# Antibody replacements at the charged strand face of ApaG

## The starting interface

K46 was the residue of this site where both antibody chains met. In the starting pose, L:D32 formed a salt bridge with it, the backbone of L:G91 hydrogen-bonded to it, and H:R98 sat near it with the same positive charge. Around K46, the target, protein ApaG, presented strands rich in charge, including R49, E67, E104, R110 and E113. The binder was an antibody Fv; its residues carry the prefix H: or L:, and target residues carry none. Numbering runs sequentially along each chain shown.

Structures and binding outcomes alike were computed, the outcomes from interface scores on predicted models; nothing was measured.

Target, ApaG: MNSTTTQGVTVSVSTSYLSEYSSPNQEHFVFAYRIDIRNHSEYTVKLLRRHWHIYDANGVVREVEGEGVVGQQPTLEPGDAHQYVSGCNLKTGIGKMRGTYLMERVADGRTFEVEIPEFTLVVPFRLN

Starting design, the first incumbent: VH: DVQLQESGPSLVKPSQTLSLTCSVTGDSITNYSWSWIRKFPGNRLEYMGYVDSKGFIRYNPSLKSRISITRDTSKNQYYLDLNSVTTEDTATYYCANRAGNYWGQGTLVTVSA VL: DIVLTQSPATLSVTPGNSVSLSCRASQSVEKDLHWYQQKSHESPRLLIKFASQLVSGIPSRFSGSGSGTDFTLSINSVETEDFGMYFCQQGKEFPYTFGGGTKLEIK

A model of the two together, with the target as the first chain:
Amino acid sequence: MNSTTTQGVTVSVSTSYLSEYSSPNQEHFVFAYRIDIRNHSEYTVKLLRRHWHIYDANGVVREVEGEGVVGQQPTLEPGDAHQYVSGCNLKTGIGKMRGTYLMERVADGRTFEVEIPEFTLVVPFRLN
Amino acid sequence: DVQLQESGPSLVKPSQTLSLTCSVTGDSITNYSWSWIRKFPGNRLEYMGYVDSKGFIRYNPSLKSRISITRDTSKNQYYLDLNSVTTEDTATYYCANRAGNYWGQGTLVTVSA
Amino acid sequence: DIVLTQSPATLSVTPGNSVSLSCRASQSVEKDLHWYQQKSHESPRLLIKFASQLVSGIPSRFSGSGSGTDFTLSINSVETEDFGMYFCQQGKEFPYTFGGGTKLEIK
């Protein structure tokens, strides 16, 4: 589990391999990642957008950018947390993800990026 | 101290494009998300759309084929273009930041033949 | 789109009395509900953010409450400067929407 704090907002990530949703002989490896976003700042903040960079060991890099997380733009008062689970598929059993959330301070409308810690996606078994 | 000022024509003919400018002072437009909101006769407010601090846009689906919001960070300005206007587009147009903290004075645009 | 219904449409009050203005959402907006005041020939002025957070510089006689679908703006001891239109606005789901407004006028 990796964790990073940006301007009082802490993002923590844990991962798991979803063998029941994966087909290695068809180059389809599915992982879940669980995100915890905690607001330790004195500001109420709204999560507006996410921006992911997804690295597959075959050298392919994908970007995913969009509004919110899992259909939501959560607002976090000081001390609040938001958790969600989402998935990522790779063509190999090895990769990594990194990214940012675009946050907005409710009181004055200023925006800032919150770092998502880089994390690895690795199957629990050996690939030959 | 963030301040906003709308500018543009007050009269537009039907079928033309309504074009407005919002000039921002006191901070960089890259630090905020910026919106256009209009108020119709009869006090109905409509959120037309916004551009976020990274330059990504959202348009109200009711306007999606006709609306364009752009910005020029070097001039610290953002813009509204509304195509193919009708008399139903007559309204007071406001620029504002997305969160609603800062508003321009508003500019009345009349669409009339 | 989320519809916000404000009631009453017009509220007549003698200065010094207290009032409450209602905003009801067609579906939950959690606490993402904001209140604006607009006087004649002025721009909207933000009073309350996130259902209950008083904006800096707004008099403490203004307060907000509610979550989910039912929201209230309260004005304790109305002053003559408070007359005008009041709008609620939801920020939960785009397109963001406004209520139809409540006109606060002198009795």

## CDR-H2 opposite E67 and T111

The first mutant carried H:R58E. In the incumbent, H:R58 lay against E67 and formed a salt bridge with it.

The replacement was predicted to diminish binding by a large margin, and the incumbent stayed. The new residue's placement was too uncertain to assign contacts. Glutamate facing glutamate would probably repel where arginine had attracted.

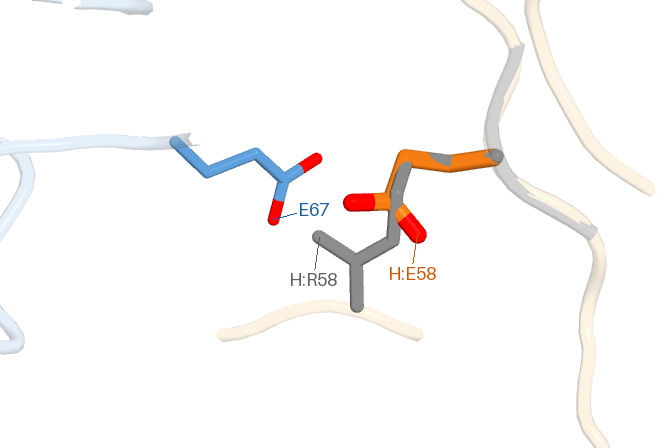
Close-up of H:R58E laid onto the earlier design's pose, with target residue E67; the old side chain is gray, the new one orange and the target blue. These views use one predicted model apiece and draw its polar contacts as dashes; the text counts only contacts that most of the models share.

Next came H:S53N. H:S53 was in contact with T111 and hydrogen-bonded to it.

Predicted binding was weaker, and the incumbent was retained. No reliable contacts could be read for H:N53. Asparagine is also polar, so the contacts left this result unexplained.

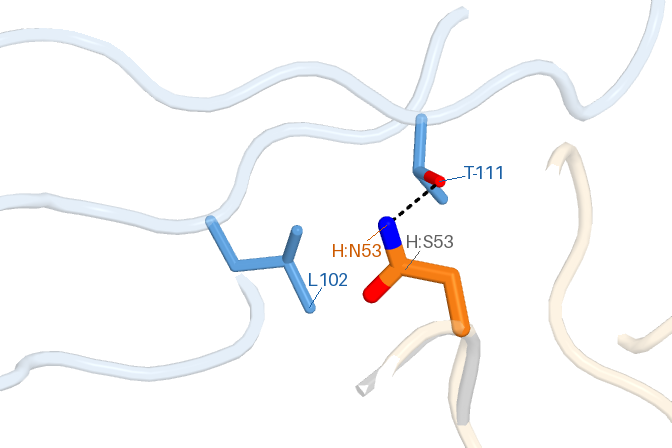
Close-up of H:S53N with target residues L102 and T111.

A triple mutant combined H:S33A, H:S53D and L:F50L. H:S33 made only weak contacts with L48, E104 and T111; H:S53 had its T111 hydrogen bond; L:F50 lay against T75 and E77.

Predicted binding was essentially unchanged, so the incumbent was not replaced. H:A33 kept the same weak contacts, H:D53 kept a hydrogen bond to T111 and also met L102, and L:L50 moved onto T75 and V106. H:R98 came to rest on K46 and L48, while H:Y50 lost its hydrogen bond to E67. These gains and losses may have offset one another, but the separate effects could not be told apart.

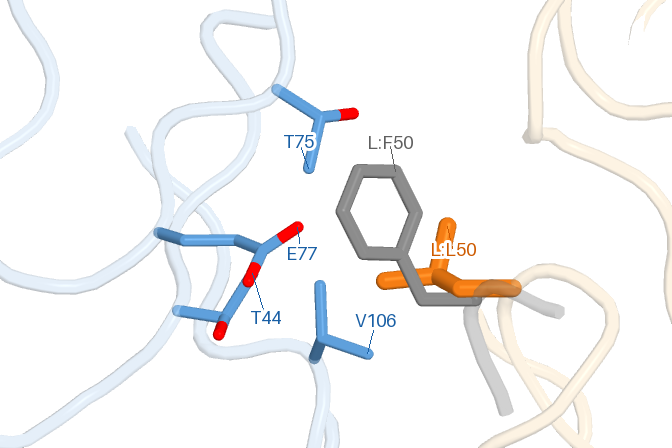
Close-up of L:F50L with target residues T44, T75, E77 and V106.

H:S53 was then replaced alone by valine, H:S53V, again starting from a serine hydrogen-bonded to T111.

This mutant, too, was predicted to diminish binding, and it was set aside. Its contacts were not dependable. Valine's side chain cannot hydrogen-bond, which may have contributed, although asparagine can and had also fared worse.

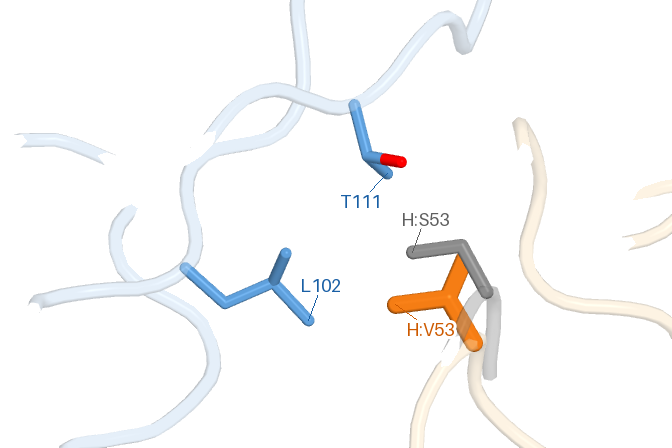
Close-up of H:S53V with target residues L102 and T111.

H:R58N returned to the arginine paired with E67, this time with a neutral, shorter side chain.

Predicted binding was much weaker, and the incumbent held. The model gave no trustworthy contacts for H:N58. With both asparagine and glutamate falling far behind, the likely common factor was loss of the positive charge opposite E67.

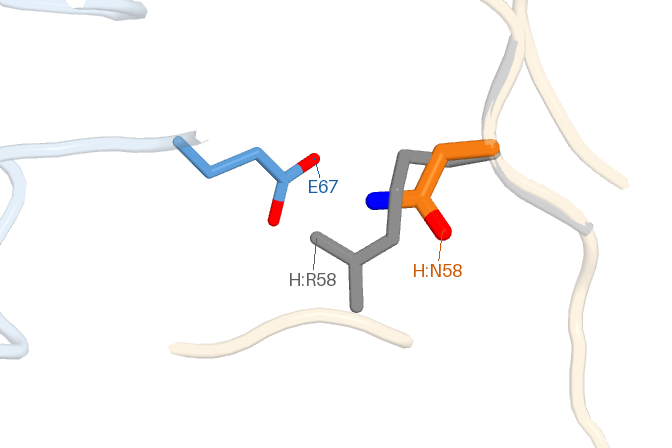
Close-up of H:R58N laid onto the earlier design's pose, with target residue E67.

## CDR-H3 and the light-chain loops near K46

In H:A99K, a long, charged side chain took the place of a small one in CDR-H3. H:A99 had only light contact with E104, V106 and G109.

The mutant was predicted to diminish binding severely and was not carried forward. Its interface could not be placed with confidence. Lysine's extra bulk was a plausible cause.

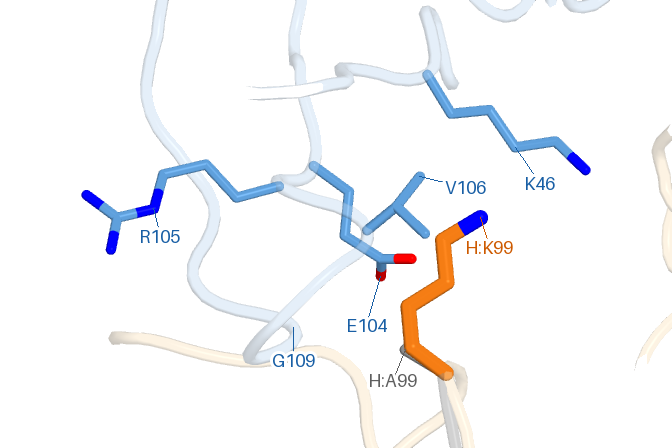
Close-up of H:A99K laid onto the earlier design's pose, with target residues K46, E104, R105, V106 and G109.

L:D32Y changed the CDR-L1 aspartate that formed a salt bridge with K46.

Predicted binding was weaker, and the incumbent remained. Contacts for L:Y32 were unresolved. Tyrosine has no negative charge to offer K46, which probably mattered.

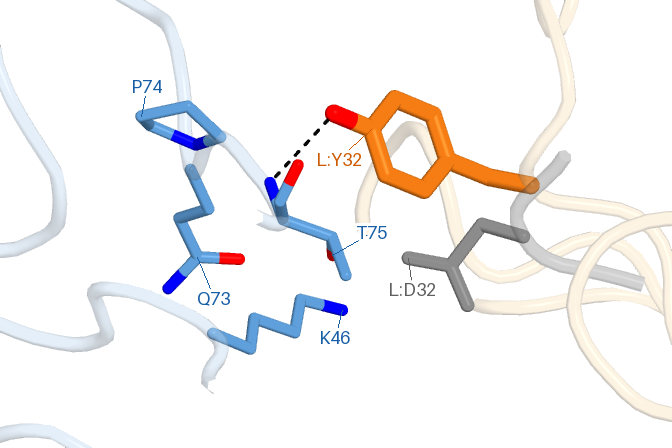
Close-up of L:D32Y with target residues K46, Q73, P74 and T75.

Another triple mutant joined H:Y32Q, L:F50Y and L:K92D. H:Y32 lay against G109 and R110, L:F50 against T75 and E77, and L:K92 made slight contact with K46 and Q73.

Predicted binding was far weaker, leaving the incumbent in place. None of the three new residues had a dependable position, so the contacts did not show which replacement was responsible.

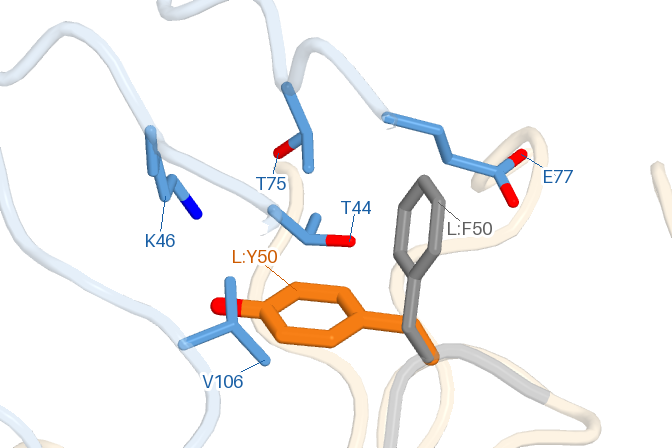
Close-up of L:F50Y laid onto the earlier design's pose, with target residues T44, K46, T75, E77 and V106.

L:G91D added a side chain to CDR-L3 at a glycine whose backbone hydrogen-bonded to K46.

The replacement was predicted to boost binding, and this mutant became the incumbent. The backbone hydrogen bond to K46 persisted, L:D32 gained one to T75, and H:R98 no longer sat close to K46. A negative charge near K46 probably suited the lysine, though no direct salt bridge between the two appeared.

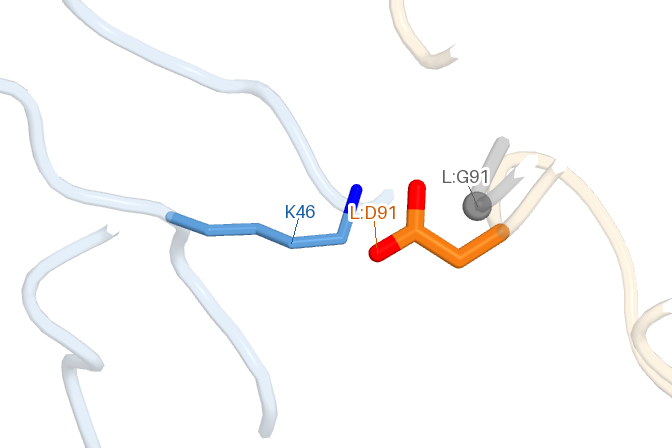
Close-up of L:G91D with target residue K46.

## CDR-H3, CDR-L1 and the tip of CDR-H2

On the new incumbent, H:N97Q lengthened an amide side chain in CDR-H3. H:N97 had only grazed D108 and G109.

Predicted binding was stronger, and the mutant was carried forward as the incumbent. H:Q97 hydrogen-bonded to T111, and the whole binder settled differently on the target. That move cost H:N31 its contact with R110, H:Y50 its hydrogen bond to E67, and H:K54 its salt bridge with E113. The longer side chain may have helped by reaching T111.

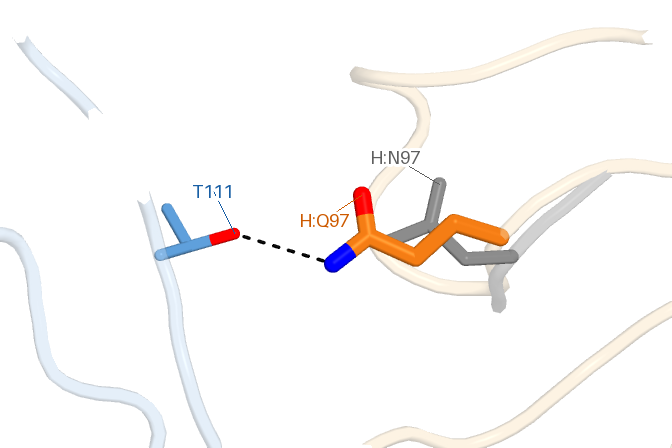
Close-up of H:N97Q, the old binder laid onto the new pose, with target residue T111.

L:K31D reversed the charge of a CDR-L1 lysine that lay near E67 with little contact.

This was predicted to diminish binding greatly, so the incumbent was kept. L:D31 ended up close to E67, where two negative charges would be expected to repel.

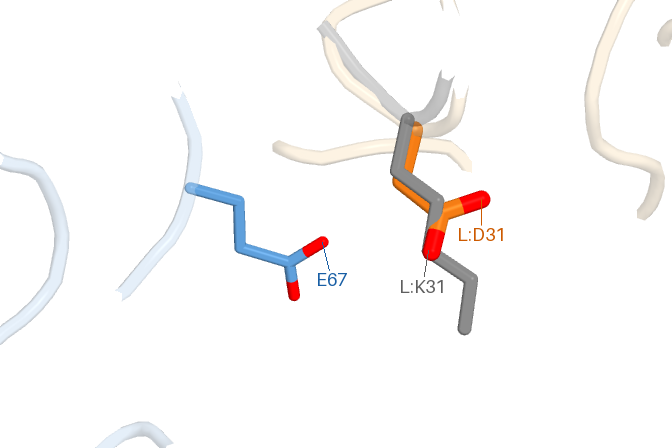
Close-up of L:K31D with target residue E67.

The next mutant combined H:Y32P, H:K54F and L:S56L. H:Y32 had slight contact with R110, T111, F112 and E113; H:K54 formed a salt bridge with E115 and lay against it; L:S56 was loosely near D108 and G109.

Together the replacements were predicted to boost binding by a large margin, and the mutant became the incumbent. The binder's placement moved again. H:P32 rested on F112 and E113, H:F54 on R98, T100 and E115, and L:L56 on D108. H:N31 now hydrogen-bonded to the backbone of E113 and lay against that residue, as did H:S53. Broader nonpolar contact may have outweighed the lost lysine salt bridge, but the gain belonged to the set, not to any one member.

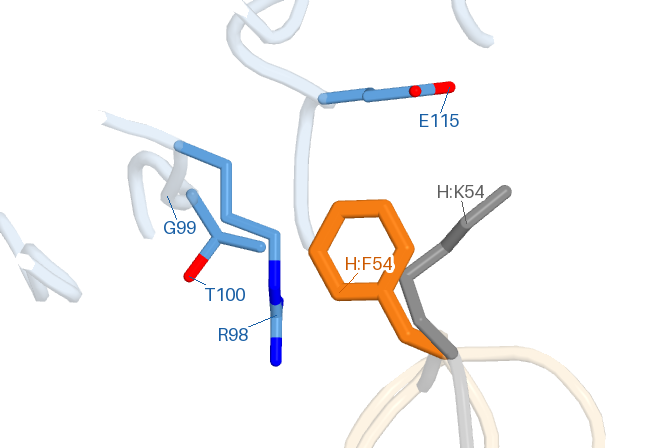
Close-up of H:K54F with target residues R98, G99, T100 and E115.

## CDR-H1, the light-chain framework and CDR-H3

H:S33Y, L:D32T and L:K49Y were introduced together. In this incumbent, H:S33 hydrogen-bonded to E113 through both backbone and side chain. L:D32 formed a salt bridge with R49, lay against G66 and hydrogen-bonded to the backbone of E67, while L:K49 formed a salt bridge with E104.

Predicted binding was far weaker, and the incumbent stood. The model settled on no reliable contacts for the new residues. Removing two charged side chains that had opposite-charge partners was a likely contributor, but the three effects could not be separated.

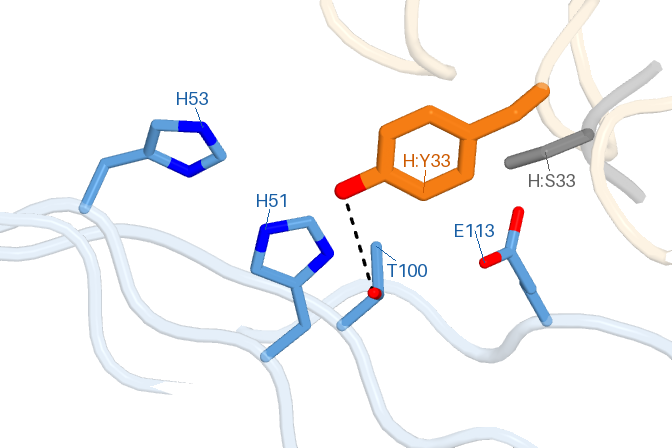
Close-up of H:S33Y with target residues H51, H53, T100 and E113.

A further triple mutant contained H:R58H, H:R98F and H:Y102W. H:R58 now formed a salt bridge with E63. H:R98 hydrogen-bonded to H51 and formed salt bridges with E65 and E113, despite lying near R49; H:Y102 made minor contact with R110.

The set was predicted to diminish binding, and the incumbent was unchanged. H:H58 had only faint contact with H53 and E63, H:F98 lay against R49, and H:W102 kept no lasting target contact. Phenylalanine cannot replace arginine's charge pairing, a probable part of the loss.

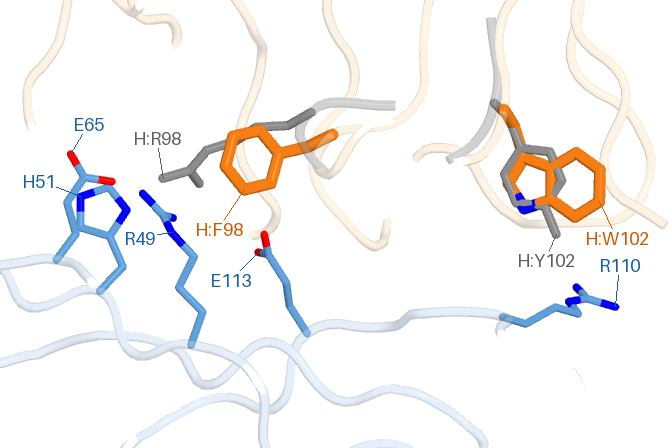
Close-up of H:R98F and H:Y102W with target residues R49, H51, E65, R110 and E113.

H:S33M tested position 33 alone, where serine hydrogen-bonded to E113.

Predicted binding was weaker, and the incumbent was kept. H:M33 retained only slight contact with E113. Methionine's side chain cannot supply serine's polar hydroxyl, a likely reason for the drop.

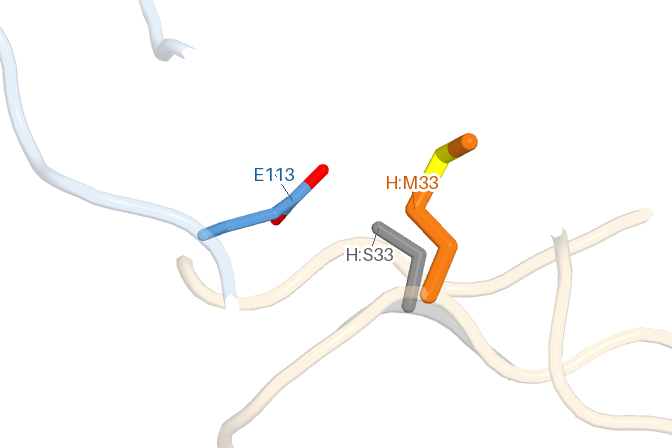
Close-up of H:S33M with target residue E113.

## The complete design

The overall best was the mutant that added H:Y32P, H:K54F and L:S56L to L:G91D and H:N97Q. Its predicted binding was much stronger than that of the starting design. In its modelled interface, L:D91 formed a salt bridge with R49 as well as a backbone hydrogen bond, and L:K31 lay against E67.

Final design: VH: DVQLQESGPSLVKPSQTLSLTCSVTGDSITNPSWSWIRKFPGNRLEYMGYVDSFGFIRYNPSLKSRISITRDTSKNQYYLDLNSVTTEDTATYYCAQRAGNYWGQGTLVTVSA VL: DIVLTQSPATLSVTPGNSVSLSCRASQSVEKDLHWYQQKSHESPRLLIKFASQLVLGIPSRFSGSGSGTDFTLSINSVETEDFGMYFCQQDKEFPYTFGGGTKLEIK

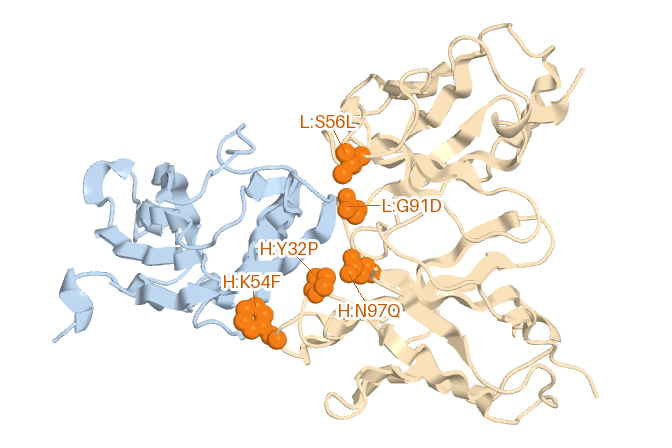
The whole final complex, with the target pale blue, the binder pale orange and the side chains that differ from the start shown as orange spheres.

## What this target wanted from a binder

The predictions favored matching charge to charge. H:R58 needed arginine: glutamate and asparagine each failed badly alone, and histidine appeared in a weaker set. H:R98 also appeared to suit its acidic neighbors E65 and E113, though phenylalanine was tried there only in combination. On the light chain, the predictions favored aspartate at 32 and 91, near K46 or R49 depending on the pose, and disfavored an acid at 31, beside E67. Lysine at L:49 had a partner in E104, but its own importance was not isolated.

Small or polar side chains suited several tight or hydrogen-bonding positions. Serine was the safest choice at H:53, where asparagine and valine were worse and aspartate, in combination, made no clear difference. In the final pose, serine was also favored over methionine at H:33; alanine had been neutral there only in an earlier pose and in combination. Glutamine suited H:97, and lysine was best avoided at H:99.

Nonpolar side chains at H:32, H:54 and L:56 were favored as a group, with proline, phenylalanine and leucine untested individually. The preference at L:50 remained open, because both of its replacements came with others.